The target is a DUF892 family protein from Chloroflexota.

Target sequence: MSDREKLKILLDHWIEHNSEHAEEFMEWAEKAGGLGEDAVRAAIAQAAQQVKKGNEFLLAALEKLKEG

Starting antibody Fv: VH: QVQLVESGGGVVRPGRSLRLSCAASGFDSNYKASNWVRQAPGKGLEWVAYINRIAGSTYYRDSVKGRFTISRDDSKNTLYLQMNSLRTEDTAVYYCARNPRFRLAPGQSYFAMDVWGLGTTVTVSS VL: DIVMTQSPLSLSVTPGEPASISCRSSQSVIDLDGRNSLDWYLQKPGHSPQLLIYLVSNRASGVPDRFSGSGSGTEYTLKISRVEAEDVGVYYCMQEVWASITFGQGTKLEIK

This is the structural model for those sequences.
């Protein structure tokens, strides 16, 4: 299997894994809010947003890889 | 509990087309069927196609490339297999199956199929 | 393609006795994280397949502990410590390396 084919599969994996991390971060940010830890909630929510932003770049990389 | 139900099977002549559907129900709407696996009469399991649930990349066994297309409609929570240029060797029961939700903890399989549909029968004969 | 070869193809077992099914891969099945990506399925008569074991040795939810998996490299084994009537069916190994999924040919387990 070529490195190009491996990279396509890795990008699929990274994007999916990151999406699940971001979902778990938001779940636990909400739980932190329920504990009265508002600063912790805000920080974890920000981390989730940054992971989602990173995925936008990984999707762009995947699209460019498919173009050639 | 997630339940998968396939439909769209039938009897057709070689060269014709069929579209299979796989509907998912249950409380986990973020988790959808992503595989098609088939089983010819009296034979073993054969993987057919996969679609990545987030990125949407598609993968096919070599013998169906260019003839079959896997797709999904997230609004209907439905997986599809468009089967064109059908051949007698495509005769099988077709199952849809999902991969488990990926978790942060190590040890989760990426492609194990934890929930399977009931199957729909495709017969291609002259 | 990675070829998965099972042995035996058919197995007849007295209830209460152990059973062992082997699966050999034509090449390494190391996944993206460096793990042996080998799973086991059971298809009971008239039913859809069900996942038994994932990543060599991990039992799927609801699978009794009399089922165990082991192996590494290209050699893998499914064991049933004491076969019960409900265990009849066809057992498949499956490799999932690099989204290149292939099944073994199946092992039919019957009760004597």
């Amino acid at each position: 299997m070529s490195d190009r084919e491996k990279l396509k599969i890795l990008l699929d994996h990274w994007i999916e894994h990151n999406s699940e991390h971001a979902e778990e971060f938001m779940e636990w940010a909400e739980k932190a809010g329920g504990l009265g830890e508002d600063a912790v909630r805000a920080a974890i929510a920000q981390a989730a947003q940054q992971v989602k932003k990173g995925n936008e770049f990984l999707l762009a990389a995947l699209e460019k890889l498919k173009e050639g | 509990q997630v339940q998968l139900v396939e439909s769209g099977g039938g009897v057709v002549r070689p060269g014709r087309s069929l579209r299979l559907s796989c509907a998912a129900s249950g409380f986990d709407s973020n988790y959808k069927a992503s595989n098609w696996v088939r089983q010819a009469p009296g034979k073993g399991l054969e993987w057919v196609a996969y679609i990545n649930r987030i990125a949407g990349s598609t993968y096919y066994r070599d013998s169906v490339k260019g003839r079959f297309t896997i797709s999904r409609d997230d609004s209907k929570n439905t997986l599809y297999l468009q089967m064109n240029s059908l051949r007698t060797e495509d005769t099988a029961v077709y199952y849809c199956a999902r991969n488990p939700r990926f978790r942060l903890a190590p040890g989760q399989s990426y492609f194990a199929m934890d929930v399977w549909g009931l199957g729909t029968t495709v017969t291609v004969s002259s | 393609d990675i070829v998965m070869t099972q042995s035996p193809l058919s197995l007849s077992v007295t209830p209460g006795e152990p059973a062992s099914i082997s699966c050999r891969s034509s090449q390494s099945v190391i996944d993206l994280d460096g793990r042996n990506s080998l799973d086991w399925y059971l298809q009971k008569p008239g039913h859809s397949p069900q996942l038994l074991i994932y990543l060599v040795s991990n039992r799927a939810s609801g699978v009794p502990d009399r089922f165990s998996g082991s192996g590494s490299g290209t050699e893998y084994t499914l064991k049933i410590s004491r076969v019960e009537a409900e265990d009849v069916g066809v057992y498949y190994c499956m490799q999932e390396v690099w989204a290149s999924i292939t099944f073994g040919q199946g092992t039919k387990l019957e009760i004597k």

None of these antibodies has been made or tested, so every structure and binding effect is a prediction.

The first design changes H:Tyr59 to Gln and H:Tyr110 to Ser (H: and L: mark the heavy and light chains, each numbered sequentially; target residues have no prefix). In CDR-H2, H:Tyr59 rests against Ile9 and hydrogen-bonds to Asp12, while H:Tyr110 in CDR-H3 lies against His13. Predicted binding falls far behind that of the parent sequence, meaning the best so far, here the starting antibody. No reliable bound arrangement emerges. Losing the aromatic rings probably removes important support, though their effects cannot be separated.

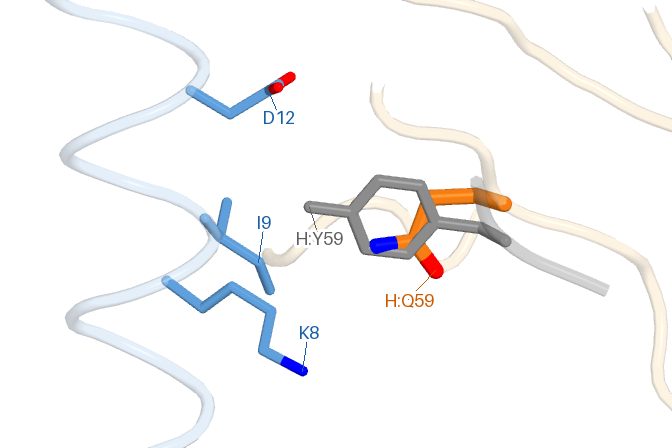
H:Tyr59 to Gln beside Lys8, Ile9 and Asp12, with the old side chain gray, the new one orange and target residues blue. Here and below, any dashes link polar atoms that lie close in one sampled model; the text follows the consensus of the predictions, so the two can differ.

The next design changes H:Asn52 to Thr and L:Ile101 to Val. H:Asn52 in CDR-H2 touches Asp12 and hydrogen-bonds to Glu16; L:Ile101 in CDR-L3 has no lasting target contact. The result is a stronger predicted binder, and both substitutions enter the parent sequence. H:Thr52 still touches Asp12, but Glu16 now bonds to the backbone of H:Arg53 and H:Ile54, and H:Arg53 gains a salt bridge to Glu23. Some packing elsewhere on Asp12, His13 and His17 is lost. Threonine may let the loop settle better, but neither substitution is tested alone.

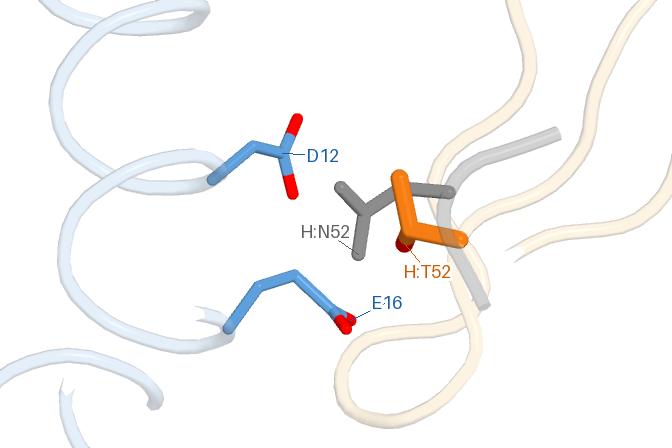
H:Asn52 to Thr, with Asp12 and Glu16.

In CDR-L1, L:Asp33 to Thr replaces a hydrogen-bond partner of His13. The prediction suggests no real difference in affinity, and the aspartate stays. Threonine rests against His13, and H:Phe102 regains contact with His17, so added packing may offset the lost bond.

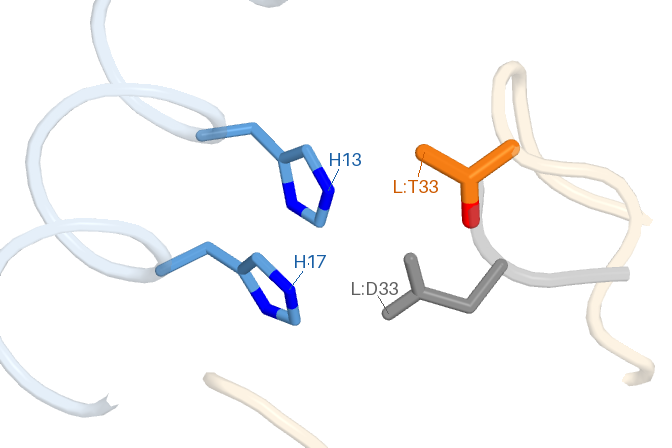
L:Asp33 to Thr, with His13 and His17.

L:Asp31 to Asn removes a charge from a CDR-L1 position with no persistent target contact. The substitution is computed to be neutral for binding and is not kept. Asparagine also stays clear of the target, which probably explains the result, although H:Phe102 again picks up His17.

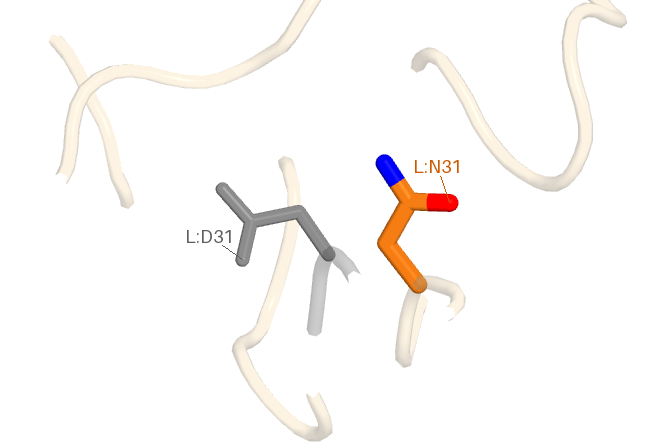
L:Asp31 to Asn, with no target residue near enough to show.

Between those positions, L:Leu32 to Glu puts a charge where leucine lies against Leu10 and His13. Predicted binding resembles that of the parent sequence, which is unchanged. Glutamate touches the same residues, suggesting that its methylene groups can stand in for leucine here.

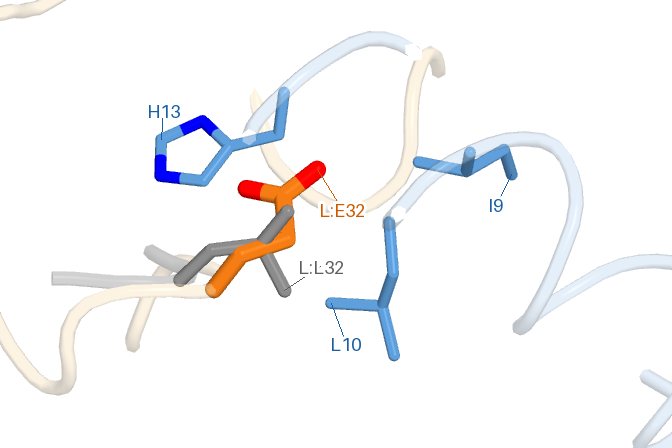
L:Leu32 to Glu, with Ile9, Leu10 and His13.

Another design pairs H:Lys32 to Tyr with L:Ala99 to Asp. The lysine, in CDR-H1, has no regular target partner, while the alanine, in CDR-L3, touches Ile9. This is a weaker predicted binder than the parent sequence and is set aside. The tyrosine finds no partner, and the aspartate remains against Ile9. Holding a carboxylate against a hydrophobic side chain may be costly, though the tyrosine could also contribute.

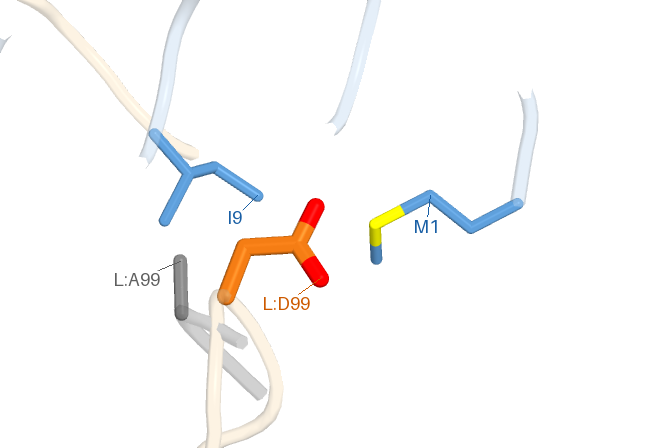
L:Ala99 to Asp, with Met1 and Ile9.

H:Thr52 to Asn restores the original residue beside Asp12, together with L:Ile30 to Leu at a CDR-L1 position off the interface. The modelled result is probably a loss in affinity, and neither is kept. H:Asn52 recovers its bond to Glu16, while the neighboring backbone bonds to Glu16 and the H:Arg53 bridge to Glu23 disappear. H:Ala55 and H:Arg103 gain contacts, but L:Leu30 makes none. The reversal supports a preference for threonine at H:52 without isolating it.

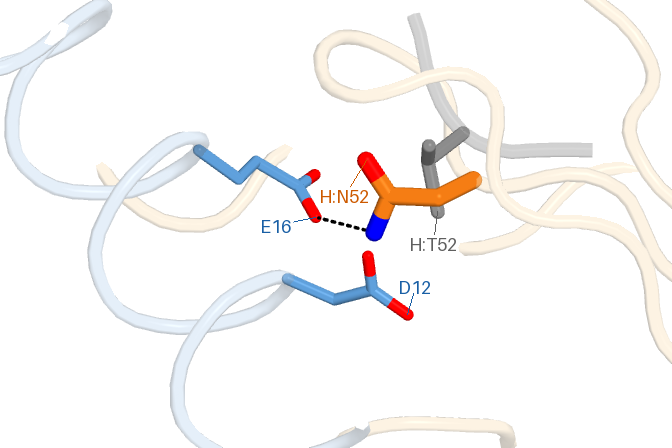
H:Thr52 to Asn, with Asp12 and Glu16.

H:Ser57 to Asp comes with H:Arg101 to Leu. The CDR-H2 serine hydrogen-bonds to Asp12, and the CDR-H3 arginine lies along Glu20 and pairs with Glu23. The combination is predicted to destabilize binding and is dropped. H:Asp57 forms salt bridges with Lys8 and Lys66 but sits close to the negative Asp12. H:Leu101 still touches Glu20, while H:Arg103 takes over the pairing with Glu23. Charge repulsion, the missing arginine or both may outweigh the new bridges.

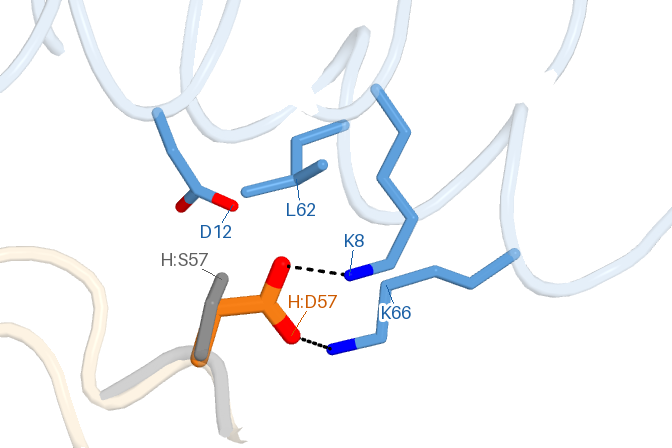
H:Ser57 to Asp, with Lys8, Asp12, Leu62 and Lys66.

H:Ala55 to Leu enlarges a CDR-H2 residue that only grazes Asp12, Glu16, Leu59 and Leu62. Predicted binding trails that of the parent sequence, so alanine stays. Leucine contacts Asp12 and Ile15, and both its backbone and H:Thr52 bond to Glu16. However, H:Ile54 leaves Ile15, H:Tyr59 leaves Ile9, and H:Arg53 loses its backbone bond to Glu16. The new contacts apparently fail to repay those they displace.

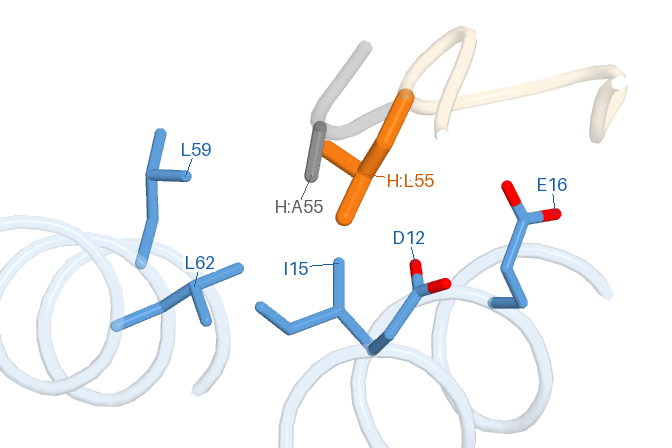
H:Ala55 to Leu, with Asp12, Ile15, Glu16, Leu59 and Leu62.

H:Ala55 to Arg places a long, positive side chain at the same lightly engaged position. This binder is predicted to be comparable to the parent sequence and is not adopted. Arginine pairs with Asp12 and contacts Ile15 and Glu16, while H:Lys32 reaches Glu20. H:Ile54 again leaves Ile15, now for Glu20 and Glu23, and H:Tyr59 again loses packing. Both larger residues seem to disturb their neighbors, but favorable charge may let arginine break even.

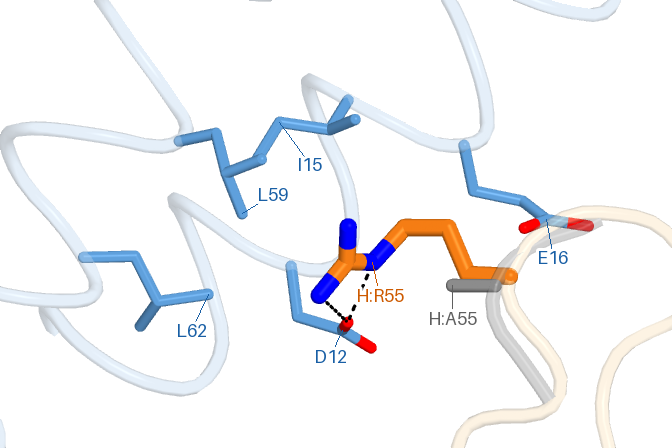
H:Ala55 to Arg near Asp12, Ile15 and Glu16, with the old binder overlaid on the new pose.

H:Tyr59 to Thr removes a side chain that, in the parent sequence, lies against Ile9 and Asp12 and hydrogen-bonds to Lys8 and Asp12. The prediction points to a loss in affinity, and tyrosine is retained. Threonine makes no lasting target contact, and a new bond from H:Thr52 to Asp12 does not appear to compensate. This single substitution isolates the tyrosine's value, which probably comes from its reach, ring and hydroxyl.

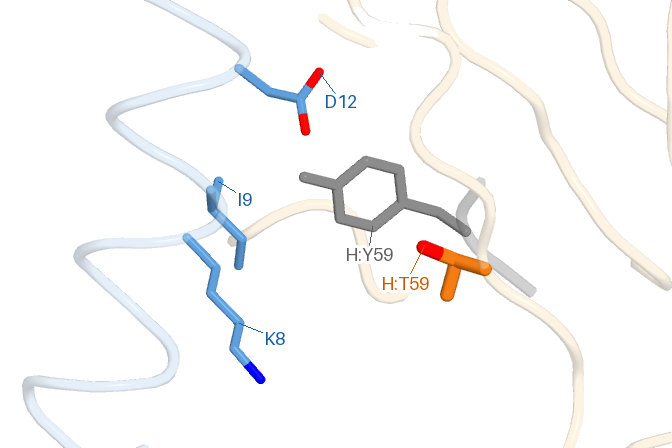
H:Tyr59 to Thr, with Lys8, Ile9 and Asp12.

H:Tyr59 to Leu and H:Arg101 to Pro together replace that tyrosine and the arginine contacting Glu20 and Glu23. The computed effect on binding is strongly destabilizing, and both are discarded. Leucine fails to engage the target, and proline only brushes Glu20. H:Thr52 gains hydrogen bonds, but L:Asp33 loses its bond to His13. The large drop may reflect damage at two sites at once, with proline possibly also distorting CDR-H3.

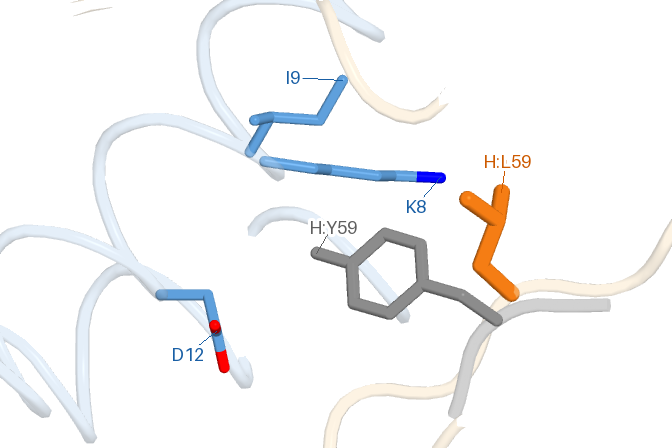
H:Tyr59 to Leu, with Lys8, Ile9 and Asp12.

Within CDR-H2, H:Arg53 to Glu accompanies H:Tyr59 to His. The arginine bonds to Ser19, pairs with Glu23 and holds Glu16 through its backbone; the tyrosine meets Lys8, Ile9 and Asp12. Modelled binding falls below that of the parent sequence, which stands. H:Glu53 brings a negative charge close to Glu16, and histidine only skims Ile9. Repulsion and the shorter ring are both plausible causes.

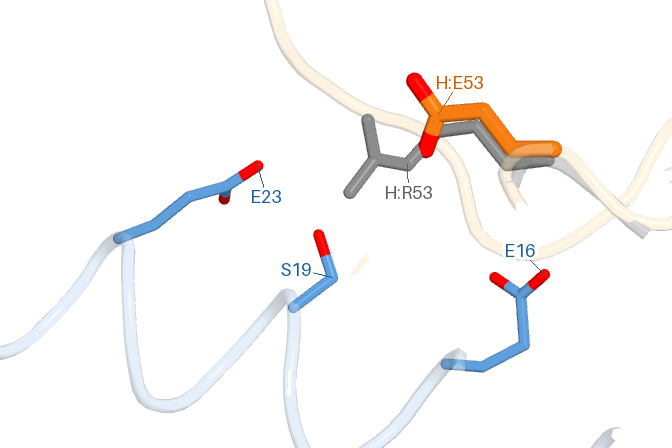
H:Arg53 to Glu, with Glu16, Ser19 and Glu23.

H:Thr52 to Asp is combined with H:Pro106 to Arg. The threonine rests on Asp12, and the CDR-H3 proline lightly touches Glu24. The design is expected to be a weaker binder and is not carried forward. H:Asp52 sits near the like charges of Asp12 and Glu16, and the loop loses its backbone bonds to Glu16 and its bridge to Glu23, though it gains contact with Lys8. H:Arg106 finds no stable partner. Repulsion is a reasonable explanation, but removing the proline may matter too.

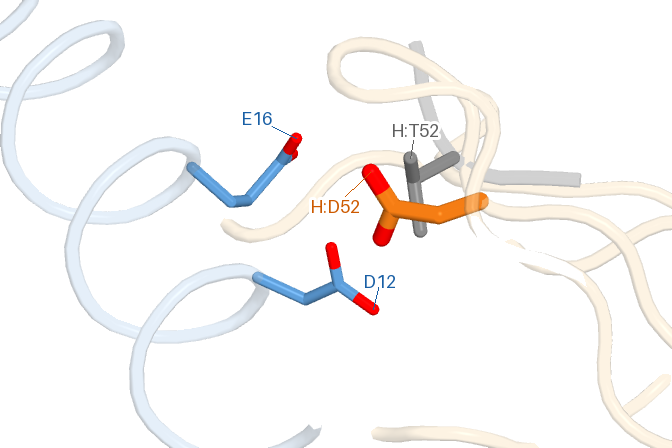
H:Thr52 to Asp, with Asp12 and Glu16.

H:Asp114 to Ala removes a charge at the base of CDR-H3, where the aspartate has no sustained target contact. The prediction indicates a large gain in affinity, and this design becomes the parent sequence. Alanine does not engage the target either. Elsewhere, H:Phe111 settles against Glu16, and Lys8 meets both H:Tyr59 and the backbone of H:Thr58. The backbone bonds to Glu16 and the H:Arg53 bridge to Glu23 are lost. These exchanges alone do not explain so large a gain. Removing the aspartate may reposition CDR-H3 or ease long-range repulsion from the acidic target surface.

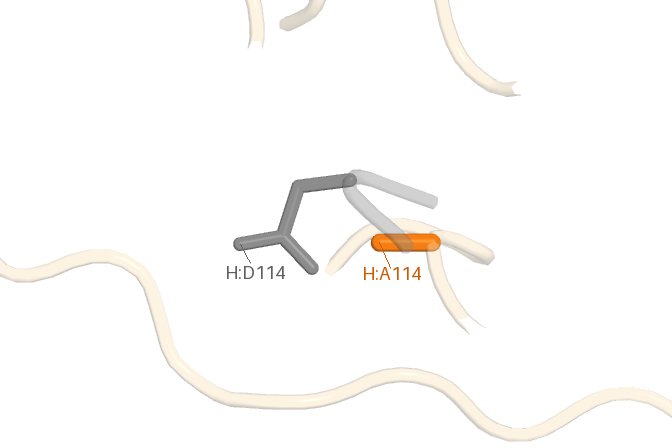
H:Asp114 to Ala, with no target residue near enough to show.

H:Pro106 to Arg now appears alone, again replacing a glancing contact with Glu24. It is predicted to destabilize binding, so proline remains. The arginine has no consistent partner, H:Arg101 picks up Glu16 and Ser19, and H:Phe111 loses Glu16. Proline may hold a useful loop shape that an extra positive charge cannot make up for.

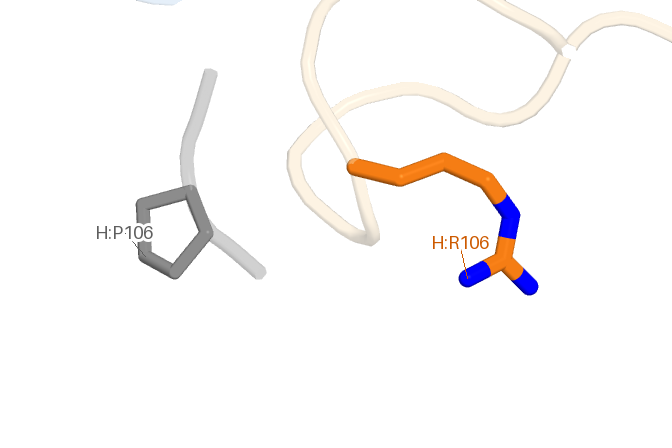
H:Pro106 to Arg, with the old binder overlaid on the new pose and no target residue near enough to show.

H:Arg103 to Lys alters a CDR-H3 residue that forms salt bridges with Glu24 and Glu27. Computed binding is similar to that of the parent sequence, which keeps arginine. Lysine makes the same bridges, suggesting that a positive charge on a long side chain is sufficient.

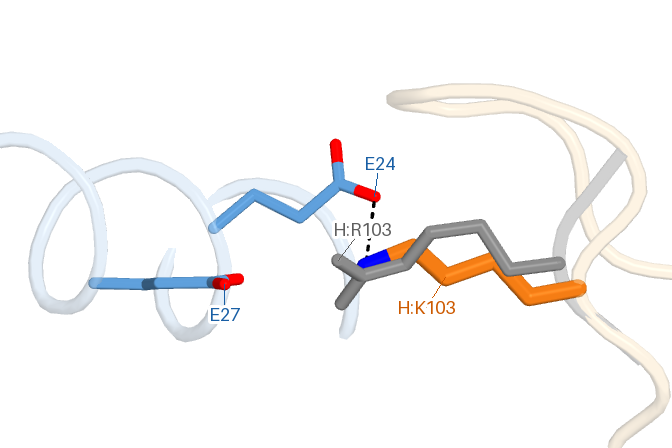
H:Arg103 to Lys, with Glu24 and Glu27.

H:Gly56 to Thr adds a branched side chain where CDR-H2 just grazes Lys66. The variant is a weaker predicted binder, and glycine stays. Threonine's contact with Lys66 is just as faint, and H:Ser57 gains a hydrogen bond to that lysine. The contacts do not account for the loss; the turn may need a backbone shape that suits glycine.

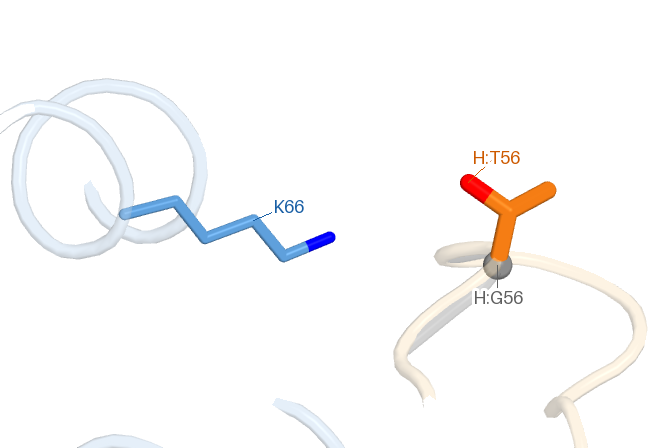
H:Gly56 to Thr, with Lys66.

The best design overall carries H:Asn52 to Thr, H:Asp114 to Ala and L:Ile101 to Val. It is predicted to bind far better than the starting antibody, and its interface is modelled with confidence.

Final antibody Fv: VH: QVQLVESGGGVVRPGRSLRLSCAASGFDSNYKASNWVRQAPGKGLEWVAYITRIAGSTYYRDSVKGRFTISRDDSKNTLYLQMNSLRTEDTAVYYCARNPRFRLAPGQSYFAMAVWGLGTTVTVSS VL: DIVMTQSPLSLSVTPGEPASISCRSSQSVIDLDGRNSLDWYLQKPGHSPQLLIYLVSNRASGVPDRFSGSGSGTEYTLKISRVEAEDVGVYYCMQEVWASVTFGQGTKLEIK

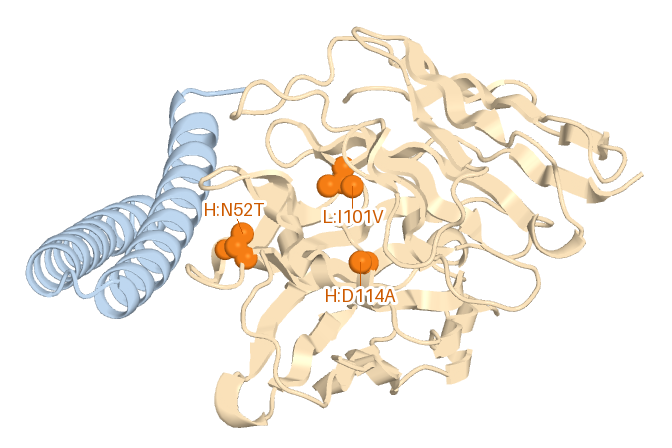
The final complex, with the target pale blue, the binder pale orange and side chains that differ from the start as orange spheres.

The predictions favor a binder that meets this helical, largely acidic surface with hydrogen-bond donors, well-placed positive charges and hydrophobic packing. The clearest preference is for tyrosine at H:59, against Lys8, Ile9 and Asp12, with H:Ser57 also bonding to Asp12. H:Arg101 pairs with Glu23, and either arginine or lysine at H:103 serves Glu24 and Glu27. H:Ile54 covers Ile15 and Glu16, H:Phe111 covers Glu16 and Glu20, and L:Trp98 covers Met1, Lys6, Ile9 and Leu10, although these binder positions are untested by substitution. L:32 and L:33, beside His13, each tolerate a change in charge.

Around those contacts, the predictions favor alanine at H:114, glycine at H:56, proline at H:106 and probably threonine at H:52. They disfavor replacing H:Tyr59 or placing leucine at H:55. Acidic residues at H:52, H:53, H:57 and L:99 also look best avoided, though that evidence comes only from paired substitutions.